# Two Helices and a Loop Against a DUF6894 Domain

Our target today is a DUF6894 domain-containing protein from Alphaproteobacteria, and the sequence shown may be just one domain of it.

Target sequence: MPRFFFNVHDGSEHPDAEGTELPDIAAARAYAVRYFGDLLRGDPCAFWNGEEWKMEVTDEAGLLLFSLHFHGVDSPALAPHGPTILI

The binder is a 73-residue minibinder. Two of its helices, and the loop joining them, face the target.

Starting binder sequence: SARKARALIEYTARRDRLLARMRRIDELLAELAGSDFSSQHREVISHRLVRRRQRLRARLRRARRRFRRIMAQ

The predicted pose of the binder on its target:
Amino acid sequence: MPRFFFNVHDGSEHPDAEGTELPDIAAARAYAVRYFGDLLRGDPCAFWNGEEWKMEVTDEAGLLLFSLHFHGVDSPALAPHGPTILI
Amino acid sequence: SARKARALIEYTARRDRLLARMRRIDELLAELAGSDFSSQHREVISHRLVRRRQRLRARLRRARRRFRRIMAQ
Repeated sequence: MPRFFFNVHDGSEHPDAEGTELPDIAAARAYAVRYFGDLLRGDPCAFWNGEEWKMEVTDEAGLLLFSLHFHGVDSPALAPHGPTILI
Repeated sequence: SARKARALIEYTARRDRLLARMRRIDELLAELAGSDFSSQHREVISHRLVRRRQRLRARLRRARRRFRRIMAQ
């Protein structure tokens, strides 16, 4: 089975030294979504502290096959001079 | 007194919310242990869950100290 490497960047580097054997790229995509999702769920507050998250998936030769990116974007309504709030 | 009664209501609600969040993390750790992720990936996820649980526990300790000070007045 081909081996895939799931390298995470969340403000720090988390290289995948061992890799995971999976039957094909469709399985690698599914694994990547599950893994990325559980990382986000594990520390949701860290995401909103301004860190941009990505996962880069490579083969054994180091060739980038695909990447996942997770961005939060606030609307102008949350800016310091945005909504009027009566106190 | 009315101040102590309000403090009890507010503390009880905060305690219960923090404990519920900590129990949810324990459920996630148990789910992770049964997952088909590699051991390296499980460790990365669990480290984050454990750190989050530690922060919640610290918040609970601070809330409890604040409540005890009010009740001692």

A word of caution first: the structures and the binding outcomes here are all computed, not measured. Whether any of these designs binds in reality is unknown.

Let's look at how the starting design is modelled to sit. In helix 1, the binder's Glu31 forms a salt bridge with the target's Arg41, Leu28 packs against that same arginine, and Arg24 lies close to it with a like charge. In the loop, Asp36 pairs with the target's Arg34, Phe37 lies across Tyr31, Arg34, Tyr35 and Asp38, and the backbone of Ser38 hydrogen-bonds to Tyr31.

Helix 2 does the rest. Its His41 nestles among the target's Phe6, Tyr31 and Tyr35, Val44 and Ile45 cover Leu39, and Arg48 reaches Asp10. Further along, Leu49 rests on Gly42, while Arg52 and Arg55 work around Pro44 and Asp43.

So the target offers a greasy strip flanked by charges of both signs. Each design below changes the best one so far, which I'll call the template.

## The far end of helix 2, and the loop

We begin with Arg52 to Ala, in helix 2. In terms of binding the target, this substitution presumably makes the binder on par with the template, which stays as it is. Arg52's side chain hydrogen-bonds to the backbone of the target's Arg41 and packs on Pro44. Alanine is left with only slight contact at Gly42. Perhaps those arginine contacts, out at the edge, contribute little overall.

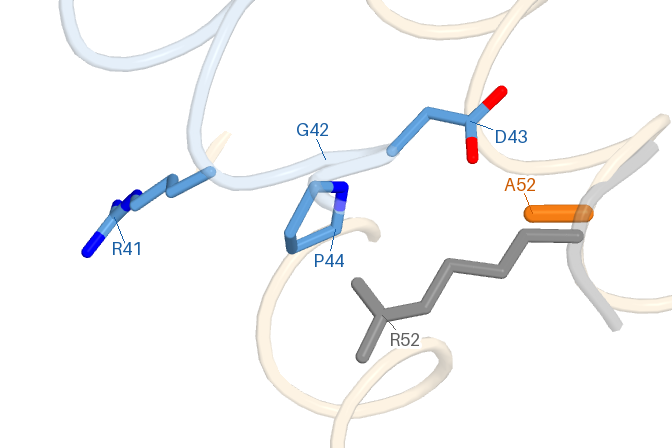
Arg52 to Ala, with the target's Arg41, Gly42, Asp43 and Pro44; the old side chain is gray, the new one orange and the target's residues blue. Only one of the repeated predictions is pictured each time, with dashes for its possible hydrogen bonds; some don't hold up in repeat predictions, and the text doesn't count them.

The next design combines Asp36 to Asn, Ser38 to Ile and Gln40 to Asn. The triple variant is a drop: it is predicted to bind the target worse, and the template stands. In the template, Asp36 pairs with Arg34, Ser38's backbone bonds to Tyr31, and Gln40's side chain bonds to the backbone of Pro15. The variant's modelled placement is too uncertain to read new contacts from. Asparagine at 36 does lack the charge to pair with an arginine, which may be part of the trouble, but the three changes can't be separated.

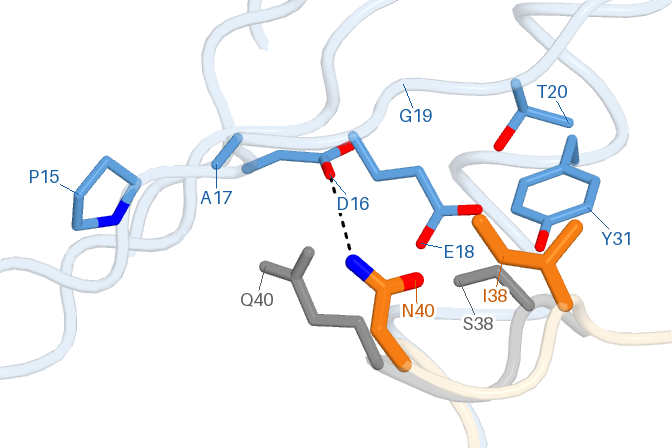
Gln40 to Asn and Ser38 to Ile, with target residues from Pro15 to Thr20 and Tyr31.

Now Ser38 to Asp, Arg48 to Lys and Arg52 to Ile, together. The interaction made by this variant is predicted to lose a great deal of strength against the template, so nothing carries forward. Arg48 matters in the template: it forms a salt bridge with the target's Asp10, hydrogen-bonds to His14 and packs on Leu39. Lysine would keep the positive charge, and Arg52 has already been cut back to alanine at no predicted cost. Suspicion therefore leans towards the new charge at 38 or the greasy isoleucine at 52, though the model gives no dependable pose to settle it.

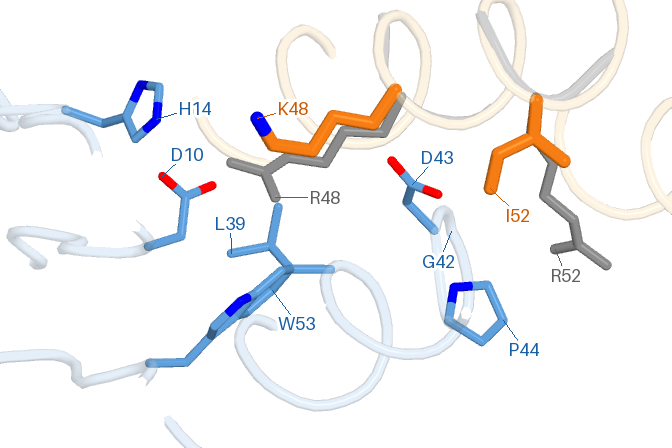
Arg48 to Lys and Arg52 to Ile laid onto the earlier design's pose, with the target's Asp10, His14, Leu39, Gly42, Asp43, Pro44 and Trp53.

Next entry: Asp36 to Arg with His41 to Phe, binder against the target. The prediction is a large regression from the template, which is kept. Asp36 faces the target's Arg34, so an arginine there would set like charge against like. His41 packs on Phe6, Tyr31 and Tyr35 and also hydrogen-bonds to Asp16 and Tyr31; phenylalanine could pack but not make those bonds. Either loss could explain the result, and the pose is too unsure to choose between them.

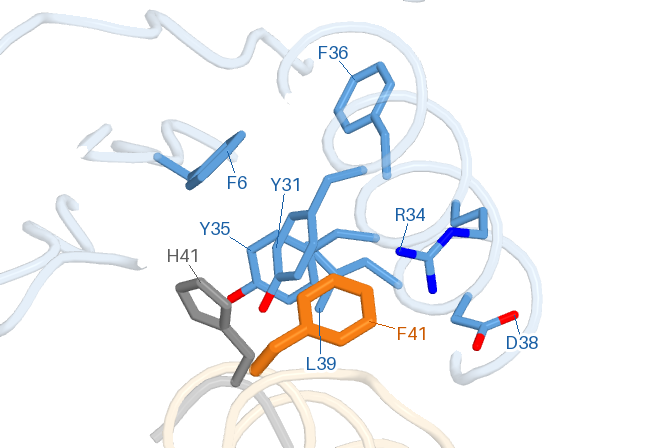
His41 to Phe laid onto the earlier design's pose, with the target's Phe6, Tyr31, Arg34, Tyr35, Phe36, Asp38 and Leu39.

## Around Arg41 and Asp10

Back in helix 1, we take Glu31 to Gln on its own. The effect of this substitution on predicted binding, judged against the template, is neutral, and the template is unchanged. Glutamate forms a salt bridge with the target's Arg41; glutamine, similar in size but uncharged, makes only slight contact there. Presumably a neutral polar side chain is at least tolerable beside that arginine.

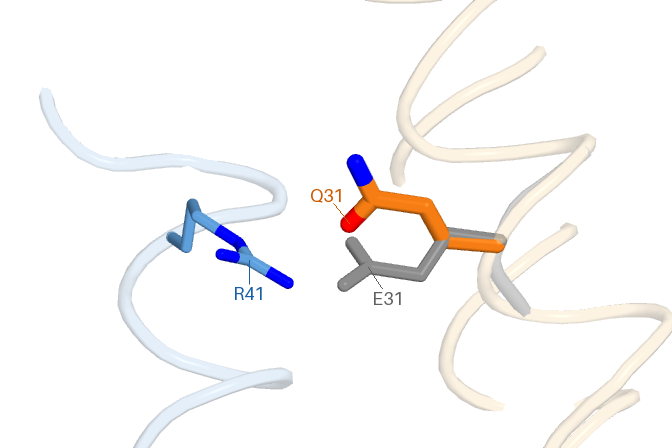
Glu31 to Gln, with the target's Arg41.

Three substitutions follow: Phe37 to Ile, Arg48 to His and Leu49 to Met. In terms of binding the target, they presumably make the binder on par with the template, which we keep. Isoleucine at 37 touches only Arg34, where phenylalanine also covered Tyr31, Tyr35 and Asp38. Histidine at 48 gives up the salt bridge but hydrogen-bonds to Asp10 and packs on Asp10 and Trp53. Methionine at 49 still rests on Gly42, and Arg52 now packs on Asp43. The new contacts may offset the lost ones, but the level result belongs to the set.

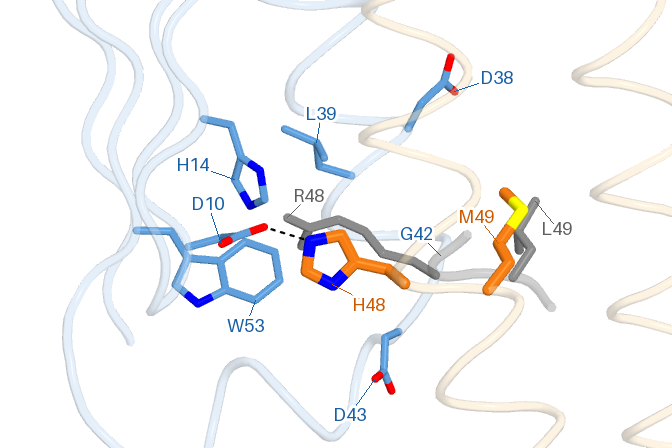
Arg48 to His and Leu49 to Met, with the target's Asp10, His14, Asp38, Leu39, Gly42, Asp43 and Trp53.

On to Ile45 to Met with Arg48 to Glu, both in helix 2. The double variant is a drop, predicted to bind the target far worse, and the template stays. Ile45 packs on the target's Tyr35, Asp38 and Leu39, and methionine is also hydrophobic. The glutamate is the more drastic change, since it would point a negative charge at Asp10 where a positive one had been. That repulsion is a likely cause, though the pose is not reliable enough to confirm it.

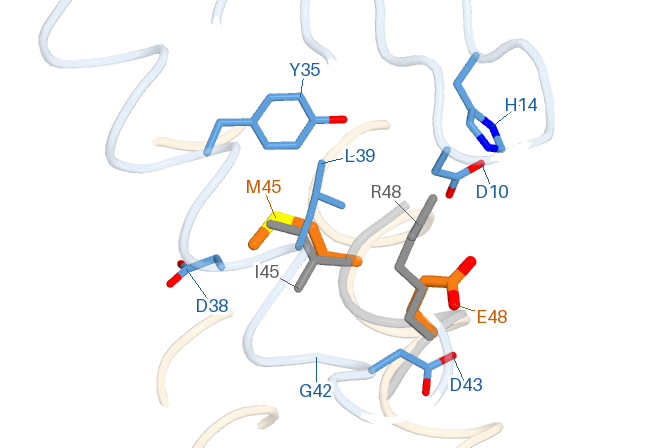
Arg48 to Glu and Ile45 to Met laid onto the earlier design's pose, with the target's Asp10, His14, Tyr35, Asp38, Leu39, Gly42 and Asp43.

The next pair is Glu31 to Lys and Leu49 to Gln. The interaction made by this variant is predicted to lose much of its strength against the template, so neither change is carried on. Lysine at 31 would replace an attraction to Arg41 with a repulsion. Glutamine at 49 puts a polar group where leucine packs on Gly42. The charge reversal looks the more serious, but the two arrive together and no trustworthy pose emerges.

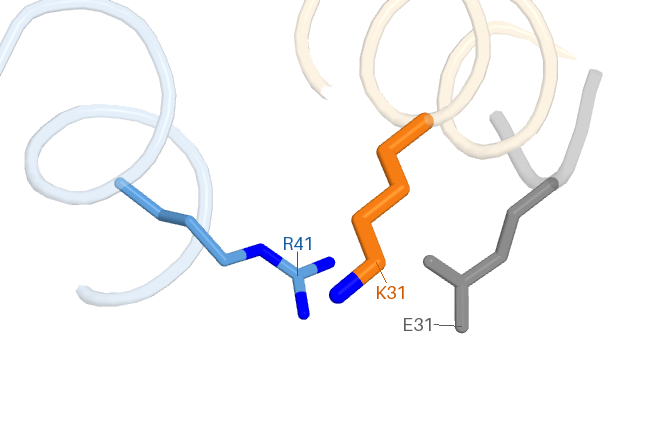
Glu31 to Lys laid onto the earlier design's pose, with the target's Arg41.

Entry: Asp36 to Glu with Arg48 to Phe, binder against the target. The prediction shows no change from the template, which remains. Glutamate at 36 keeps the salt bridge with the target's Arg34. Phenylalanine at 48 loses the charge pairing with Asp10 but spreads over Asp10, His14, Leu39, Gly42, Asp43 and Trp53. Elsewhere, the binder's Arg51 picks up a salt bridge with Asp10, while Leu28 lets go of Arg41. Broad aromatic packing may be making up for the missing charge.

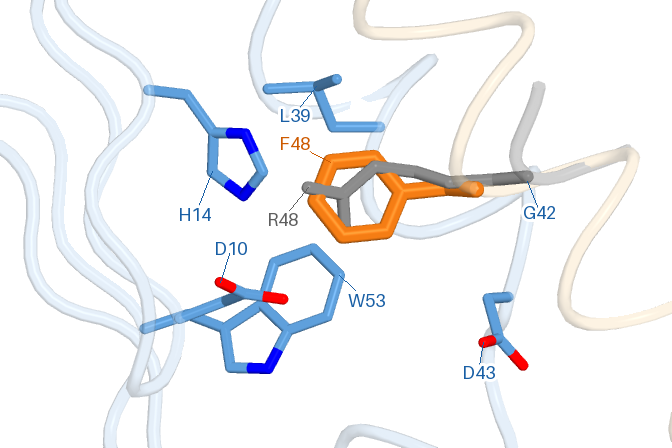
Arg48 to Phe, with the target's Asp10, His14, Leu39, Gly42, Asp43 and Trp53.

## Helix 1, with a return to the loop

Leu28 to His comes alone. The effect of this substitution on predicted binding, judged against the template, is an improvement, and histidine 28 joins the template. Leucine only packs on the target's Arg41. Histidine packs on Asp38 and Arg41 and hydrogen-bonds to both. A polar ring probably suits this charged patch better than a purely greasy side chain. Other contacts shift too: Gln40 trades the backbone of Pro15 for Asp16, and Arg52 leaves Pro44.

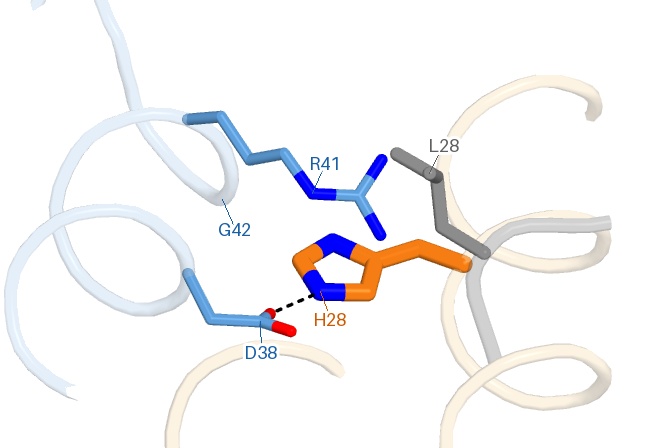
Leu28 to His, with the target's Asp38, Arg41 and Gly42.

On this new template we try Arg48 to Lys by itself. In terms of binding the target, it presumably makes the binder on par with the template, so arginine stays for now. Lysine keeps both the salt bridge with Asp10 and the packing on Leu39. With charge and reach largely preserved, a level result is unsurprising.

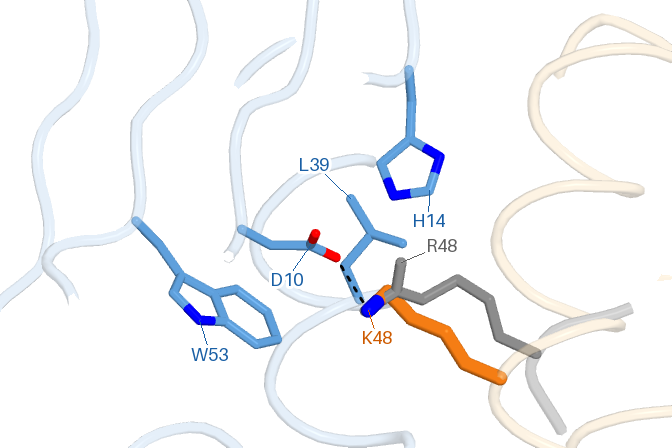
Arg48 to Lys, with the target's Asp10, His14, Leu39 and Trp53.

Then Glu31 to Leu, again a single substitution. The leucine variant is a drop, predicted to bind the target worse, and glutamate is retained. The salt bridge with Arg41 disappears, leaving little contact, and the neighboring His28 loses its own hydrogen bond to that arginine. Leucine offers neither charge nor polarity to a charged partner, which probably explains why it fares worse here than glutamine did on the earlier template.

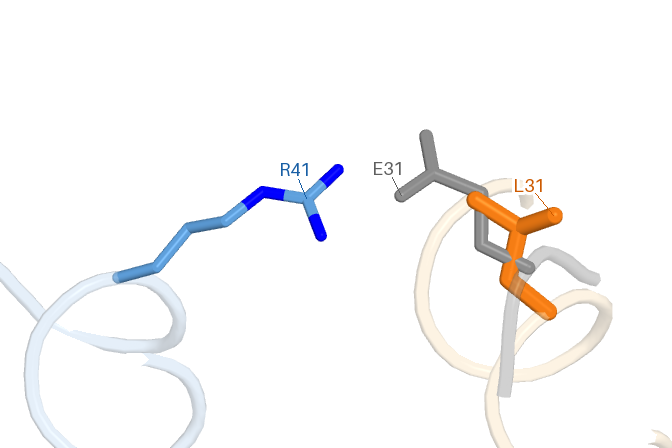
Glu31 to Leu, with the target's Arg41.

We stay at 31 and add the loop: Glu31 to Lys with Ser38 to Thr. The interaction made by this variant is predicted to lose strength against the template, which is kept. Threonine keeps the backbone hydrogen bond to the target's Tyr31 and even packs on Thr20. Lysine, by contrast, finds no steady contact, and Arg52 loses its salt bridge with Asp43. Like charge facing Arg41 is the likelier culprit, though the pair was never split.

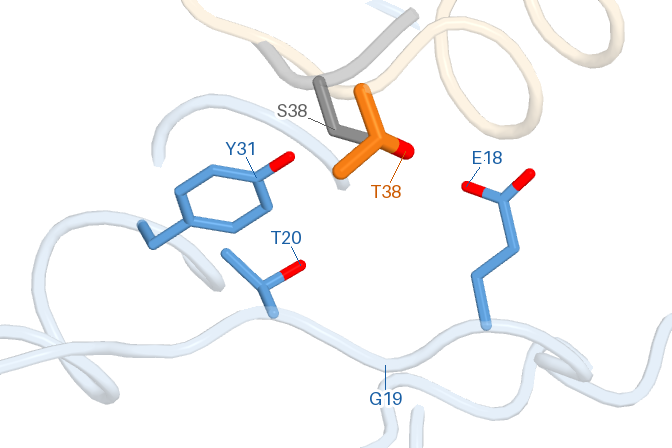
Ser38 to Thr, with the target's Glu18, Gly19, Thr20 and Tyr31.

## Both helices together

Now a triple: Arg24 to Asp, Arg48 to Lys and Arg52 to Asn. Entry, binder against the target: a predicted improvement on the template, and all three carry forward. Lysine 48 holds its salt bridge with Asp10 and adds packing on Trp53. Asparagine 52 swaps a salt bridge with Asp43 for a side-chain hydrogen bond to the backbone of Gly42. Aspartate 24 makes no steady contact in this model, yet it removes a positive charge from the neighborhood of Arg41, which may help. Since lysine 48 alone was neutral, the gain probably needs one or both of its companions.

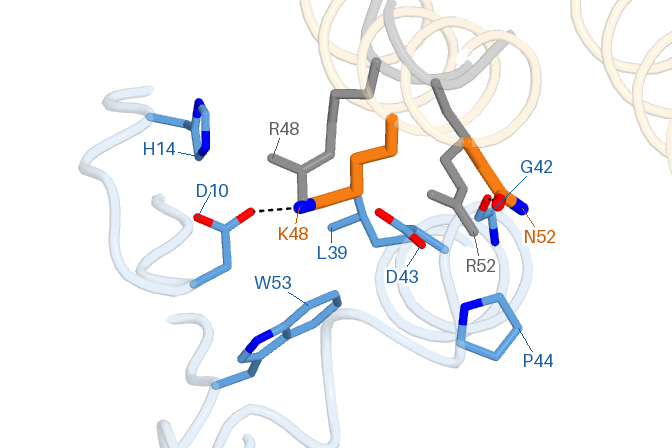
Arg48 to Lys and Arg52 to Asn, with the target's Asp10, His14, Leu39, Gly42, Asp43, Pro44 and Trp53.

Next, in helix 2, come Ser39 to Lys, His41 to Trp and Arg55 to Lys. The effect of this trio on predicted binding, judged against the template, is a large reduction, and none is kept. Ser39 has only slight contact with Glu18, and lysine at 55 preserves the charge that pairs with Asp43. His41 sits in the thick of things, between Phe6, Tyr31 and Tyr35. Tryptophan is much bulkier and may not fit there, but without a dependable pose that stays a guess.

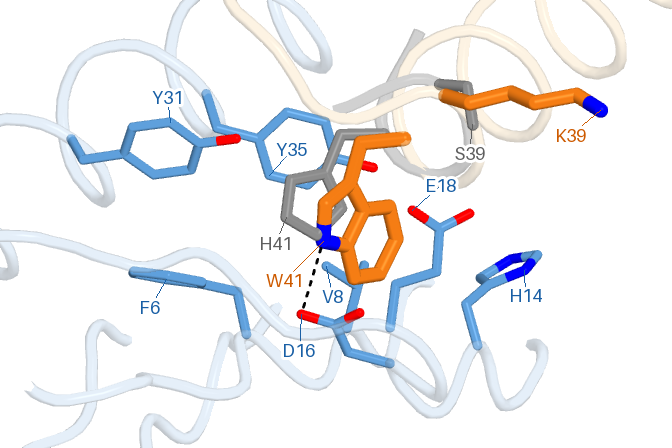
His41 to Trp and Ser39 to Lys, with the target's Phe6, Val8, His14, Asp16, Glu18, Tyr31 and Tyr35.

Another triple: Glu31 to Lys, Asp36 to Val and Lys48 to Glu. In terms of binding the target, these presumably make the binder far inferior to the template, which stands. This time the contacts can be read. Lysine 31 loses Arg41, valine 36 has little hold on Arg34, and glutamate 48 sits close to Asp10 with the same negative charge. Three salt bridges vanish at once, which is probably reason enough, whatever each one's share.

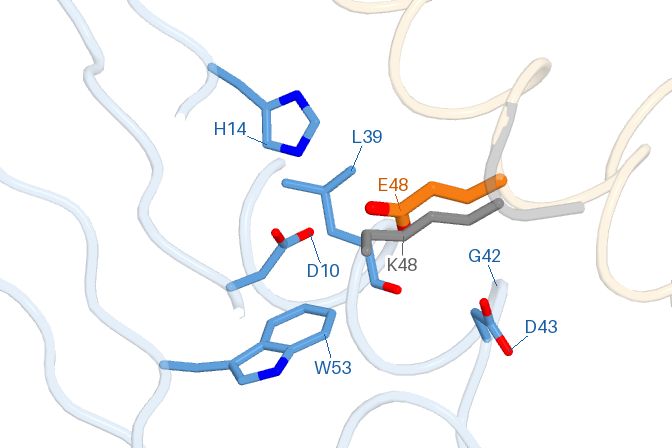
Lys48 to Glu, with the target's Asp10, His14, Leu39, Gly42, Asp43 and Trp53.

## Along helix 2

Two hydrophobic swaps come next: Val44 to Met and Leu49 to Ile. The double variant is a keeper, predicted to bind the target better, and both residues enter the template. Valine touches the target's His14 and Leu39; methionine covers those plus Val8 and Tyr35. Isoleucine rests on Gly42 much as leucine did. Methionine's longer side chain probably earns its place by covering more of the greasy surface, although the pair isn't separated. Gln40 loses its bonds to the backbone of Pro15 and Ala17 along the way.

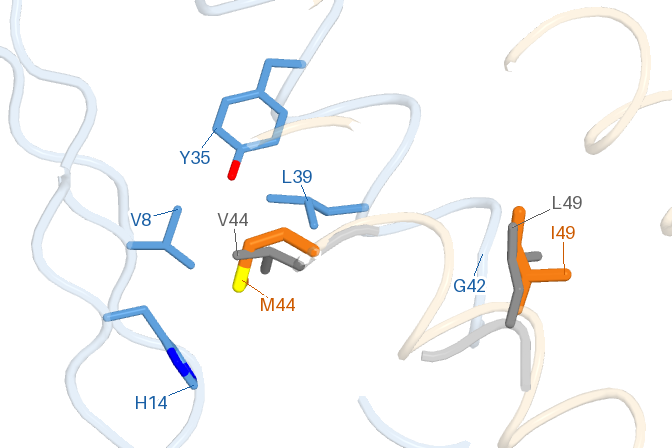
Val44 to Met and Leu49 to Ile, with the target's Val8, His14, Tyr35, Leu39 and Gly42.

Arg51 to Ser is a single substitution. The interaction made by this variant is predicted to keep the strength of the template, which doesn't change. Arginine has only a slight brush with Asp43, and so does serine. A side chain doing so little can probably be trimmed without much consequence.

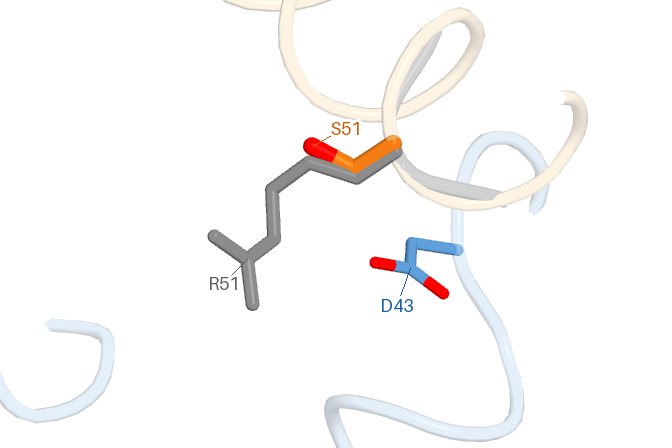
Arg51 to Ser, with the target's Asp43.

Then Leu19 to Arg, Gln40 to His and Arg42 to Lys. Entry, binder against the target: no predicted change from the template, so it stays. Residues 19 and 42 have no steady target contact before or after. At 40, glutamine's hydrogen bond to Asp16 gives way to histidine packing on that same residue. One modest contact probably stands in for another.

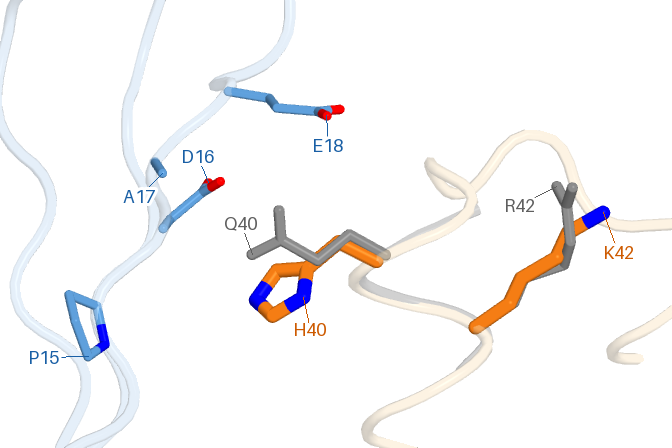
Gln40 to His and Arg42 to Lys, with the target's Pro15, Asp16, Ala17 and Glu18.

## The whole interface

The best prediction of the series therefore belongs to the design that brought in Met44 and Ile49. It also carries Asp24, His28, Lys48 and Asn52, and it ranks far better than the starting design. In its confident modelled pose, Asp24 now joins Glu31 in a salt bridge with the target's Arg41.

Best design sequence: SARKARALIEYTARRDRLLARMRDIDEHLAELAGSDFSSQHREMISHKIVRNRQRLRARLRRARRRFRRIMAQ

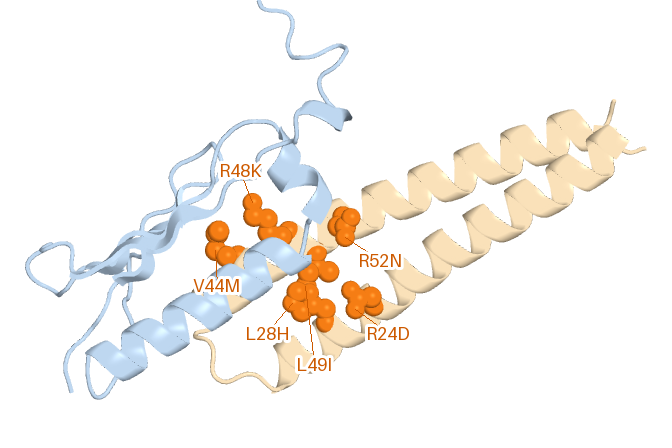
The whole final complex, with the target pale blue, the binder pale orange and the side chains that differ from the start shown as orange spheres.

## What this target wants from a binder

The predictions favor matching the target's charges first. Opposite Arg41, position 31 is best kept as glutamate: glutamine is tolerated on the starting template, leucine is worse, and lysine appears only in losing combinations. Histidine at 28 is the clearest single gain, while aspartate at 24 has support only as part of a set. Opposite Arg34, position 36 favors an acid, since asparagine, arginine and valine all sit in losing combinations.

Near Asp10, position 48 favors lysine or arginine. Histidine and phenylalanine pass in mixed designs, but glutamate is best avoided.

Along the greasy strip, the predictions favor methionine at 44 and a hydrophobic residue at 49, with isoleucine at 45 left alone. His41 is best kept, as both aromatic replacements fall in heavily losing sets. Ser38 is also safest unchanged, though no substitution there was tested alone.

The edges are more forgiving. Position 52 accepts alanine and does well as asparagine within a winning set, and 51 tolerates serine. Effort is better spent on the charge pairs and the central packing than on residues that hardly meet the target.